User: The target is a ubiquinone/menaquinone biosynthesis methyltransferase from Candidatus Planktophila versatilis, with this sequence: MMGHDSDGILSILWKYPHKVMEKPFRSNAGSHILELGFGEGEHIGFVSQGYERYLATDIDADRLNRIKGFLPSSASVLACDALALPFEDAIFDRVIATCLIAHLSNPEQAMIEWRRVLKPGGKLTMYVPCEPGLSLRLFRKLFTAPKAKKLGFDGFNLYISRDHINDAFRVLNIAAEVFRADSFKQVFRPFFFRSWYLNLFCIVQISKAK

The starting design is a 77-residue minibinder: MEKEIKKIKSFKDLEEKMNKIEKSSPVDKILIAKLKNGKTRLSVIFKLNGKEIELIVEKKGPLSPEEYDIVQKIAKR

Predicted starting complex, target first:
Amino acid sequence: MMGHDSDGILSILWKYPHKVMEKPFRSNAGSHILELGFGEGEHIGFVSQGYERYLATDIDADRLNRIKGFLPSSASVLACDALALPFEDAIFDRVIATCLIAHLSNPEQAMIEWRRVLKPGGKLTMYVPCEPGLSLRLFRKLFTAPKAKKLGFDGFNLYISRDHINDAFRVLNIAAEVFRADSFKQVFRPFFFRSWYLNLFCIVQISKAK
Amino acid sequence: MEKEIKKIKSFKDLEEKMNKIEKSSPVDKILIAKLKNGKTRLSVIFKLNGKEIELIVEKKGPLSPEEYDIVQKIAKR
């Protein structure tokens, strides 16, 4: 299990995707945000846009309970399944999905649900690791796997293979279909060219059609 | 620990029951699910008088705006 790393360069690298996700929203006012796969709350601190309500969701109710006391007063927690959201259509101004889509058994069903609960003109921000790209595998070999081994976790590649069941090519092609009527943008990093093989991650930015 | 599960008829009734329960009893877990039969189930779990209490509400279809507001109020407890 990889925790948040506060070491100099590694800390900057771990924060980088969160900053990329939020850059378009720094001066934006949003009123109602849904985050899916909240985890340990790693992302909410990067959200600098205004919001009236922030619904933090994860499948693990115990994890949510442990962290809810550290959240701002406009945030609340609710354990639910990202594949089957019991909310009405078009209720959220923004949906945020960090490090979630790679794990889901049915990414297409998930994205259809996420689109459904977005308001017309609403924004979806989705983090997609570039599985199994060359640069991501090299980054993990040089930095992530040695760090995990020092913390007592061996067999990191096998763990990732079992845990990240959806590769980037599949996820991005499915997303292009689900959001075909919407404004659909892919932001690859750290390189500016569109290559899941040579980049580390892709931020998918959706503006749902009005 | 001794457990008690109680089914509540509506989200409005749940709100009334939670309002009567001492505010110093925080909610431990709040879970919501879309069931295969199309119903929505909310489970609210907290401790009261040494017992674990689970309150369950089910309804047809997704949460209405009023029901969603009730869930969010309870979730902040």

Where do they meet?

Advisor: The binder's second strand pairs with a target strand, Ile30 and Ile32 making backbone hydrogen bonds to the target's Ala79. A binder loop containing Pro62 and Leu63 lies against the target's Pro86, Phe87 and Glu88. The binder's second helix covers a hydrophobic patch, including the target's Leu55, Leu78 and Phe92, with polar residues at its edge. All structures and binding outcomes here are predicted, and none is measured.

User: What happens on changing the binder's lysine 29 to tyrosine?

Advisor: Predicted binding is much weaker. Lys29, on the second strand, touches the target's Ala61 and forms a salt bridge with its Asp62. Tyrosine reaches both and hydrogen-bonds to the aspartate, but a neutral ring probably cannot replace the charge pairing.

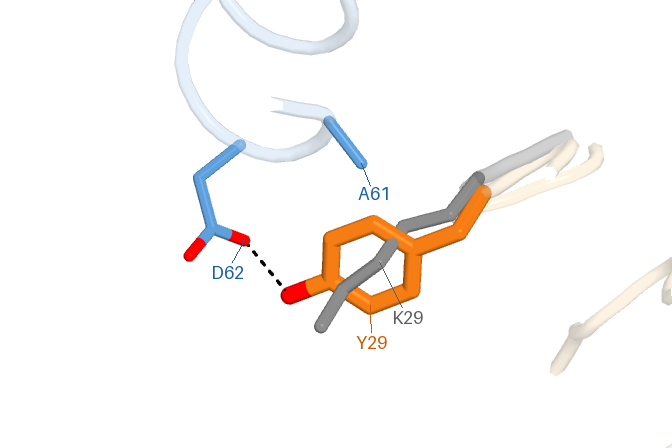
Lysine 29 to tyrosine beside the target's Ala61 and Asp62, with the old side chain gray, the new one orange and target residues blue. Only one of the repeated predictions is pictured each time, with dashes for its possible hydrogen bonds; a bond that most other predictions lack is treated as absent in the text.

User: And isoleucine 32 to valine, on the same strand?

Advisor: This is predicted to be harmless, with no gain, so the starting design remains the current lead. Valine keeps the backbone bond to the target's Ala79 and still rests on its Leu78 and Pro86. The binder's Thr40 loses contact with Pro86, apparently at little cost.

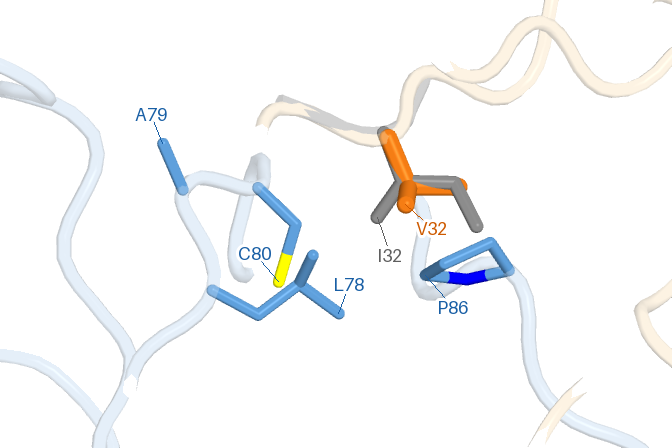
Isoleucine 32 to valine, with the target's Leu78, Ala79, Cys80 and Pro86.

User: What about proline 65 to glutamine in the binder's second helix?

Advisor: The mutant is inferior by the score. Proline only grazes the target's Glu88, and glutamine adds faint contacts with its Arg53 and Ile91. These do not explain the decline, though the longer polar chain may fit poorly here.

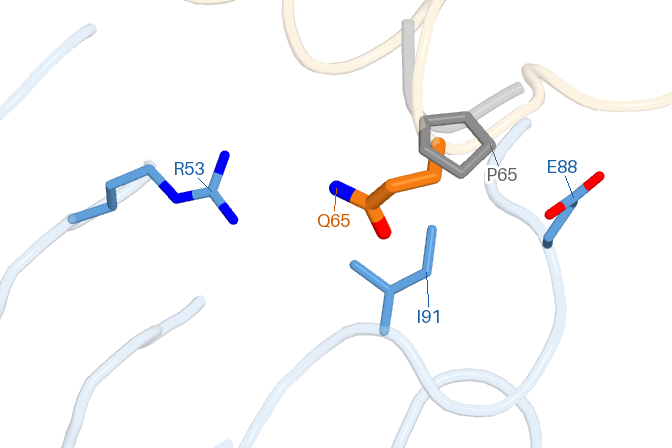
Proline 65 to glutamine, with the target's Arg53, Glu88 and Ile91.

User: Further along that helix, what does aspartate 69 to threonine do?

Advisor: The predicted effect is negative. Asp69 forms a salt bridge with the target's Arg53, whereas uncharged threonine hardly reaches it. Losing that pairing is the likely cost.

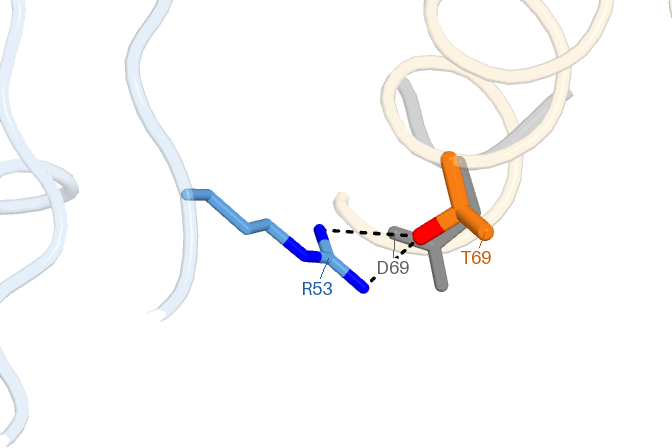
Aspartate 69 to threonine, next to the target's Arg53.

User: How does serine 64 to histidine fare in the binder's loop?

Advisor: It is expected to be a weaker binder. Serine merely brushes the target's Glu88, while histidine lies against it and makes a hydrogen bond. The contacts leave the result unexplained, and an added bond is evidently no guarantee of improvement.

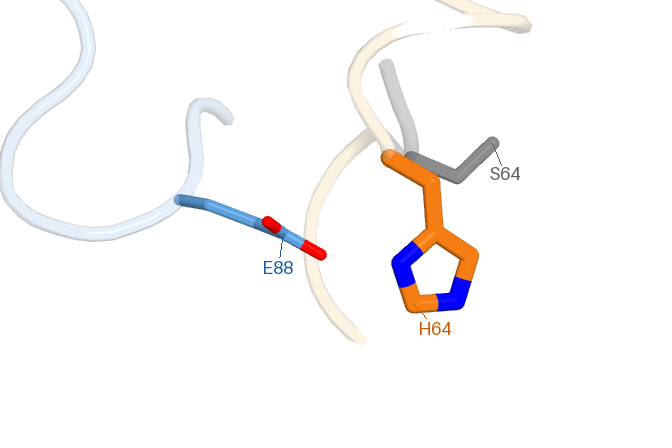
Serine 64 to histidine, beside the target's Glu88.

User: And alanine 75 to methionine in the binder's second helix?

Advisor: Predicted binding is far weaker. Alanine sits lightly by the target's Ser76 and Val77; methionine presses against its Leu55, Ser76 and Leu78. Binder residues 28 and 29 gain contacts, but Val71 loses the target's Leu78, Leu63 loses Phe87, and Thr40 loses Pro86. The bulk seems to shift the binder out of its fit.

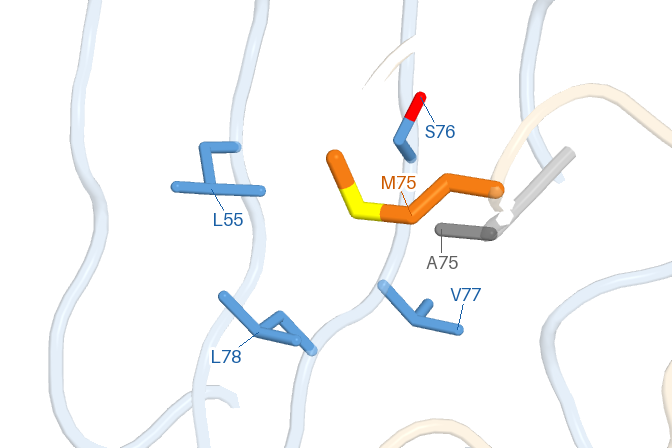
Alanine 75 to methionine, with the target's Leu55, Ser76, Val77 and Leu78.

User: What does the binder's proline 65 to alanine give?

Advisor: The predicted effect is neutral, and the mutation is not kept. Alanine skims the target's Glu88 just as proline does. Together with the glutamine result, this suggests that a compact side chain matters more than the proline ring.

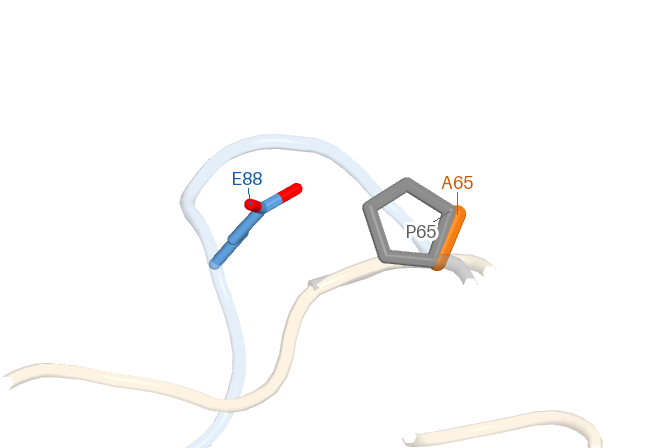
Proline 65 to alanine, near the target's Glu88.

User: What about alanine 33 to leucine on the binder's second strand?

Advisor: It is predicted to be very harmful. Alanine has a faint contact with the target's Pro86, and leucine makes no lasting contact with the target. The binder's Ile32 gains the target's Cys80, but Leu31 loses Ala61 and Thr40 loses Pro86. The larger side chain may disturb how the strand sits within the binder.

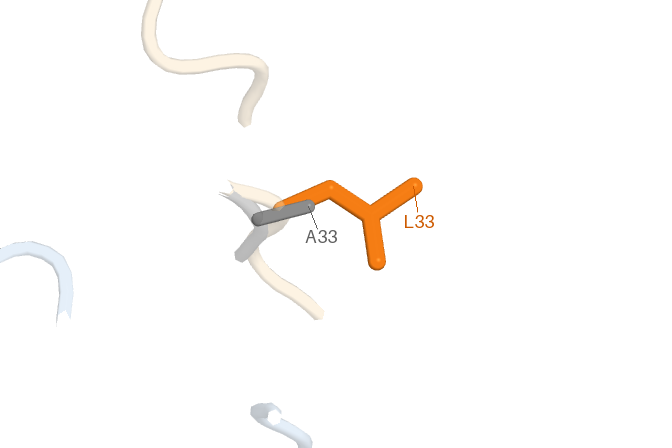
Alanine 33 to leucine, with no target residue near enough to be drawn.

User: And valine 71 to isoleucine in the binder's second helix?

Advisor: This mutant is far inferior by the score. Val71 nestles against the target's Leu78, but with isoleucine the prediction cannot place the binder reliably. Crowding by the extra carbon is possible, though there are no dependable contacts to check.

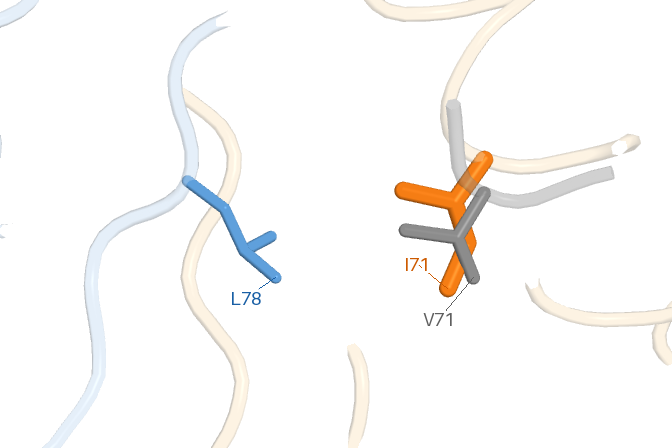
Valine 71 to isoleucine, with the target's Leu78.

User: What happens with leucine 63 to methionine in the binder's loop?

Advisor: It is expected to be a much weaker binder. Both residues make a backbone bond to the target's Pro86 and touch its Phe87. The binder's Thr40 loses Pro86, but that also happens with the harmless Val32, so the contacts do not account for the drop.

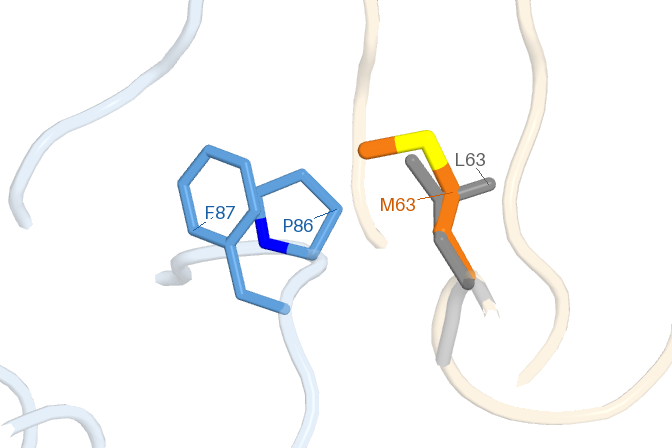
Leucine 63 to methionine, with the target's Pro86 and Phe87.

User: Next door, what about proline 62 to phenylalanine?

Advisor: Predicted binding is about the same, so the starting design still leads. Proline touches the target's Phe87 and Glu88, and phenylalanine extends this to its Pro86 and Arg116. Meanwhile the binder's Lys34 loses its salt bridge with the target's Glu113 and moves away from the like-charged Arg116, and Thr40 loses Pro86. Gains and losses may cancel.

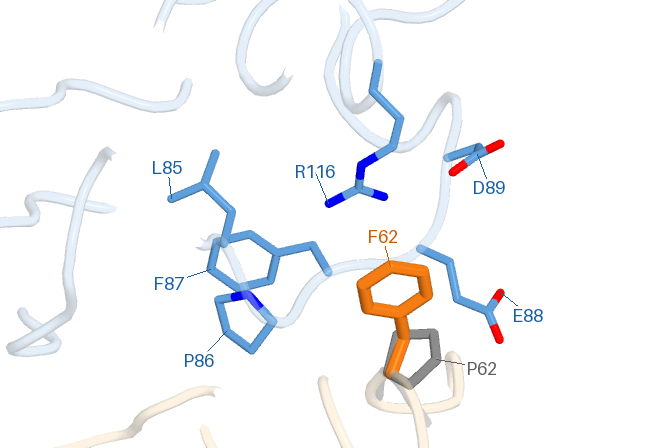
Proline 62 to phenylalanine, with the target's Pro86, Phe87, Glu88 and Arg116.

User: And proline 62 to arginine?

Advisor: The mutant is superior by the score and becomes the current lead. Arginine covers the same four target residues as phenylalanine and also forms a salt bridge with the target's Glu113, replacing the one from the binder's Lys34. That combination seems to outweigh the nearby positive charge of the target's Arg116, as well as the lost contacts of the binder's Asp28 and Leu31 with the target's Asn65 and Ala61.

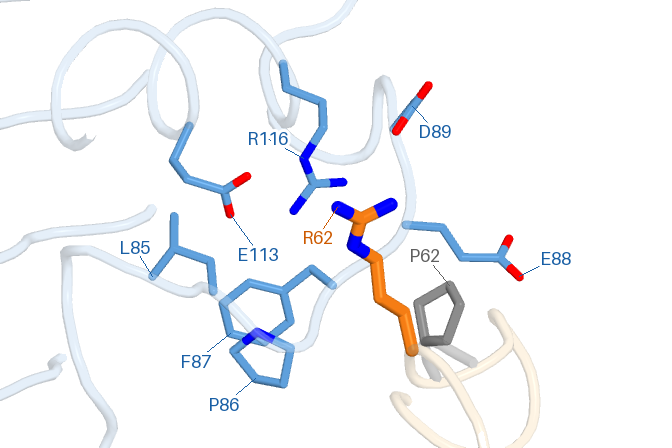
Proline 62 to arginine, with the target's Pro86, Phe87, Glu88, Glu113 and Arg116.

User: With Arg62 in place, what does the binder's aspartate 28 to threonine do?

Advisor: Predicted binding is essentially unchanged, and Asp28 stays. In the current lead, this strand residue's backbone hydrogen-bonds to the target's Lys68; with threonine it bonds to the target's Asn65. Both bonds use the backbone, which may be why the side chain matters little.

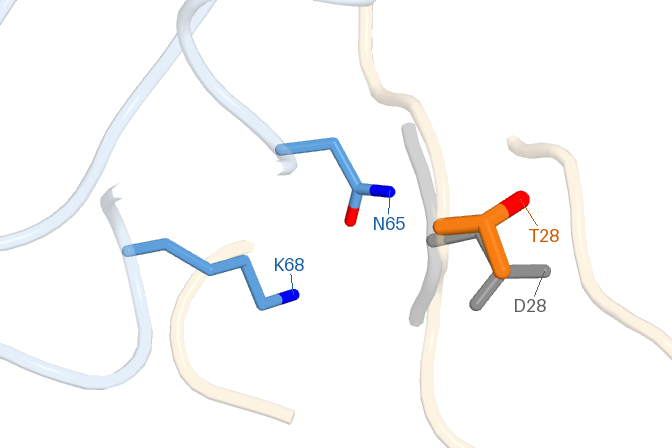
Aspartate 28 to threonine, with the target's Asn65 and Lys68.

User: What about the binder's arginine 62 to glutamine?

Advisor: The predicted effect is strongly negative. Glutamine still lies on the target's Pro86, Phe87 and Glu88, but loses the Glu113 salt bridge and the Arg116 contact. The binder's Lys34 gains a bond to the backbone of the target's Leu85 while nearing the like-charged Arg116. This supports the idea that arginine's reach and charge are what help.

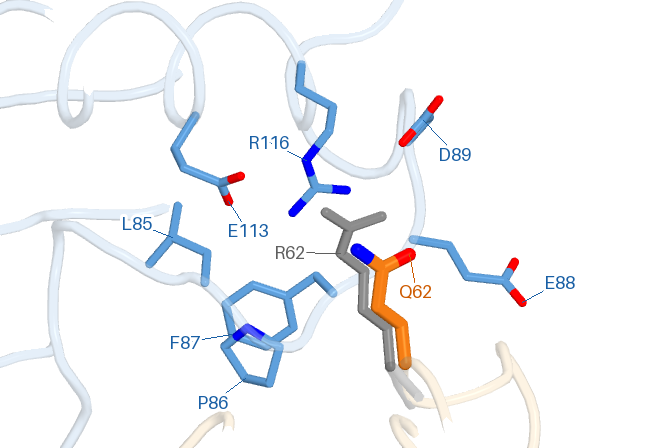
Arginine 62 to glutamine, with the target's Pro86, Phe87, Glu88, Glu113 and Arg116.

User: And glutamine 72 to methionine in the binder's second helix?

Advisor: It is predicted to be harmless, though no improvement, so Gln72 stays. Hydrogen bonds to the target's Arg53 and Ser76 give way to hydrophobic contact with its Leu55. The binder's Tyr68 and Lys76 also stop resting on Arg53 and Ser76, respectively. The new packing may roughly repay these losses.

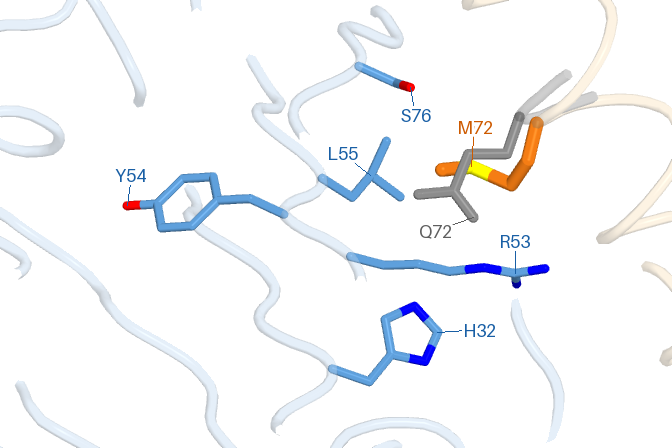
Glutamine 72 to methionine, with the target's Arg53, Leu55 and Ser76.

User: How does the binder's isoleucine 32 to valine do alongside Arg62?

Advisor: It is again level by the score and is not kept. Contacts with the target's Leu78 and Pro86 persist, as does the backbone bond to its Ala79. Isoleucine's extra carbon appears dispensable in both settings.

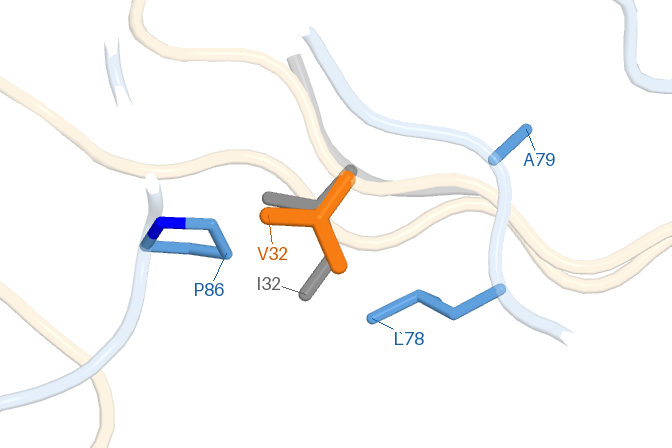
Isoleucine 32 to valine, with the target's Leu78, Ala79 and Pro86.

User: What about alanine 75 to serine in the binder's second helix?

Advisor: Predicted binding is stronger, and this mutant becomes the current lead, carrying Arg62 and Ser75. Where alanine has only glancing contacts, serine hydrogen-bonds to the backbone of the target's Val77, and its own backbone bonds to the target's Lys68. The binder's Ile30 also gains contact with Val77. A small hydroxyl probably satisfies the target strand's edge without methionine's crowding.

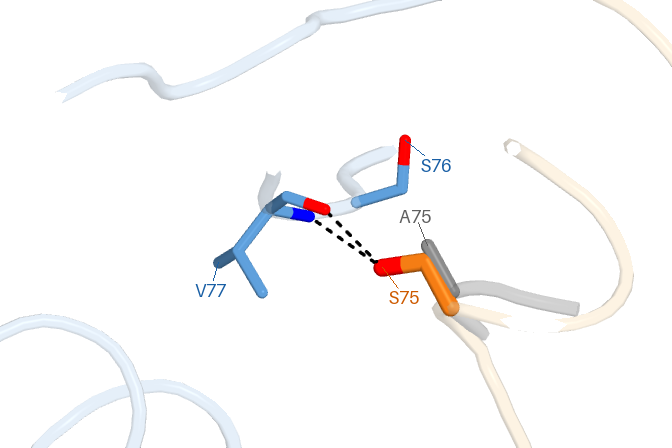
Alanine 75 to serine, with the target's Ser76 and Val77.

User: And the binder's valine 71 to isoleucine on this lead?

Advisor: It is expected to be a weaker binder, so Val71 stays. Isoleucine, though larger, retains only slight contact with the target's Leu78, while the binder's Leu63 regains the target's Phe87. With both isoleucine mutants losing ground, valine's shape seems the better match.

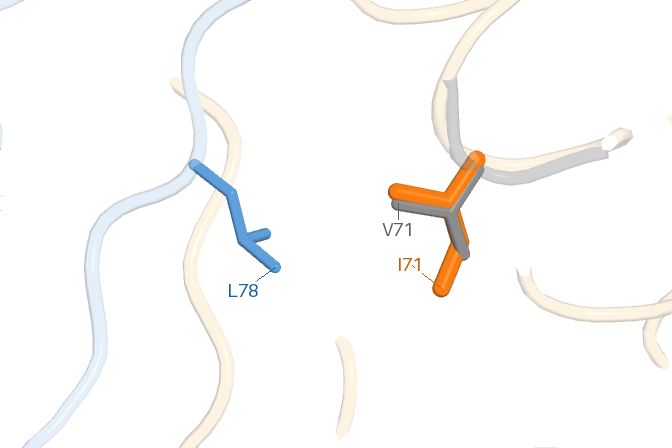
Valine 71 to isoleucine, beside the target's Leu78.

User: Which design is best overall?

Advisor: The one combining proline 62 to arginine with alanine 75 to serine. It is superior to the starting design by the score, and its interface is confidently predicted. Its sequence is: MEKEIKKIKSFKDLEEKMNKIEKSSPVDKILIAKLKNGKTRLSVIFKLNGKEIELIVEKKGRLSPEEYDIVQKISKR

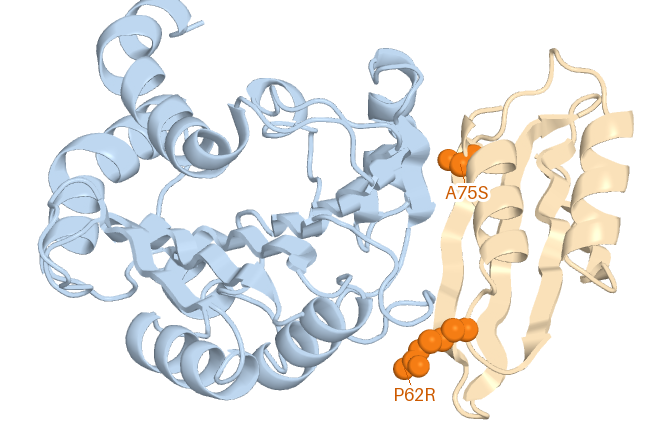
The whole final complex, with the target pale blue, the binder pale orange and the side chains that differ from the start as orange spheres.

User: What does this target want from a binder?

Advisor: The predictions favor a strand paired with the target's Ala79 through binder positions 30 and 32, with isoleucine or valine at 32. The binder's Leu63 holds the backbone of the target's Pro86, and Val71 fits against its Leu78. The binder's Tyr68 covers the target's His32, Leu55, Phe87 and Phe92, though no mutant tests it.

Around this core, they favor complementary charges: the binder's Lys29, Arg62 and Asp69 facing the target's Asp62, Glu113 and Arg53, respectively. Binder position 75 suits a small hydrogen-bond donor, 65 suits a compact residue, and 28 and 72 tolerate the replacements tried.

They disfavor neutralizing those three charges, adding bulk at binder positions 33, 64, 65 or 71, and placing methionine at 63 or 75. Extra contacts alone do not make predicted binding stronger; matching shape and charge appears to count for more.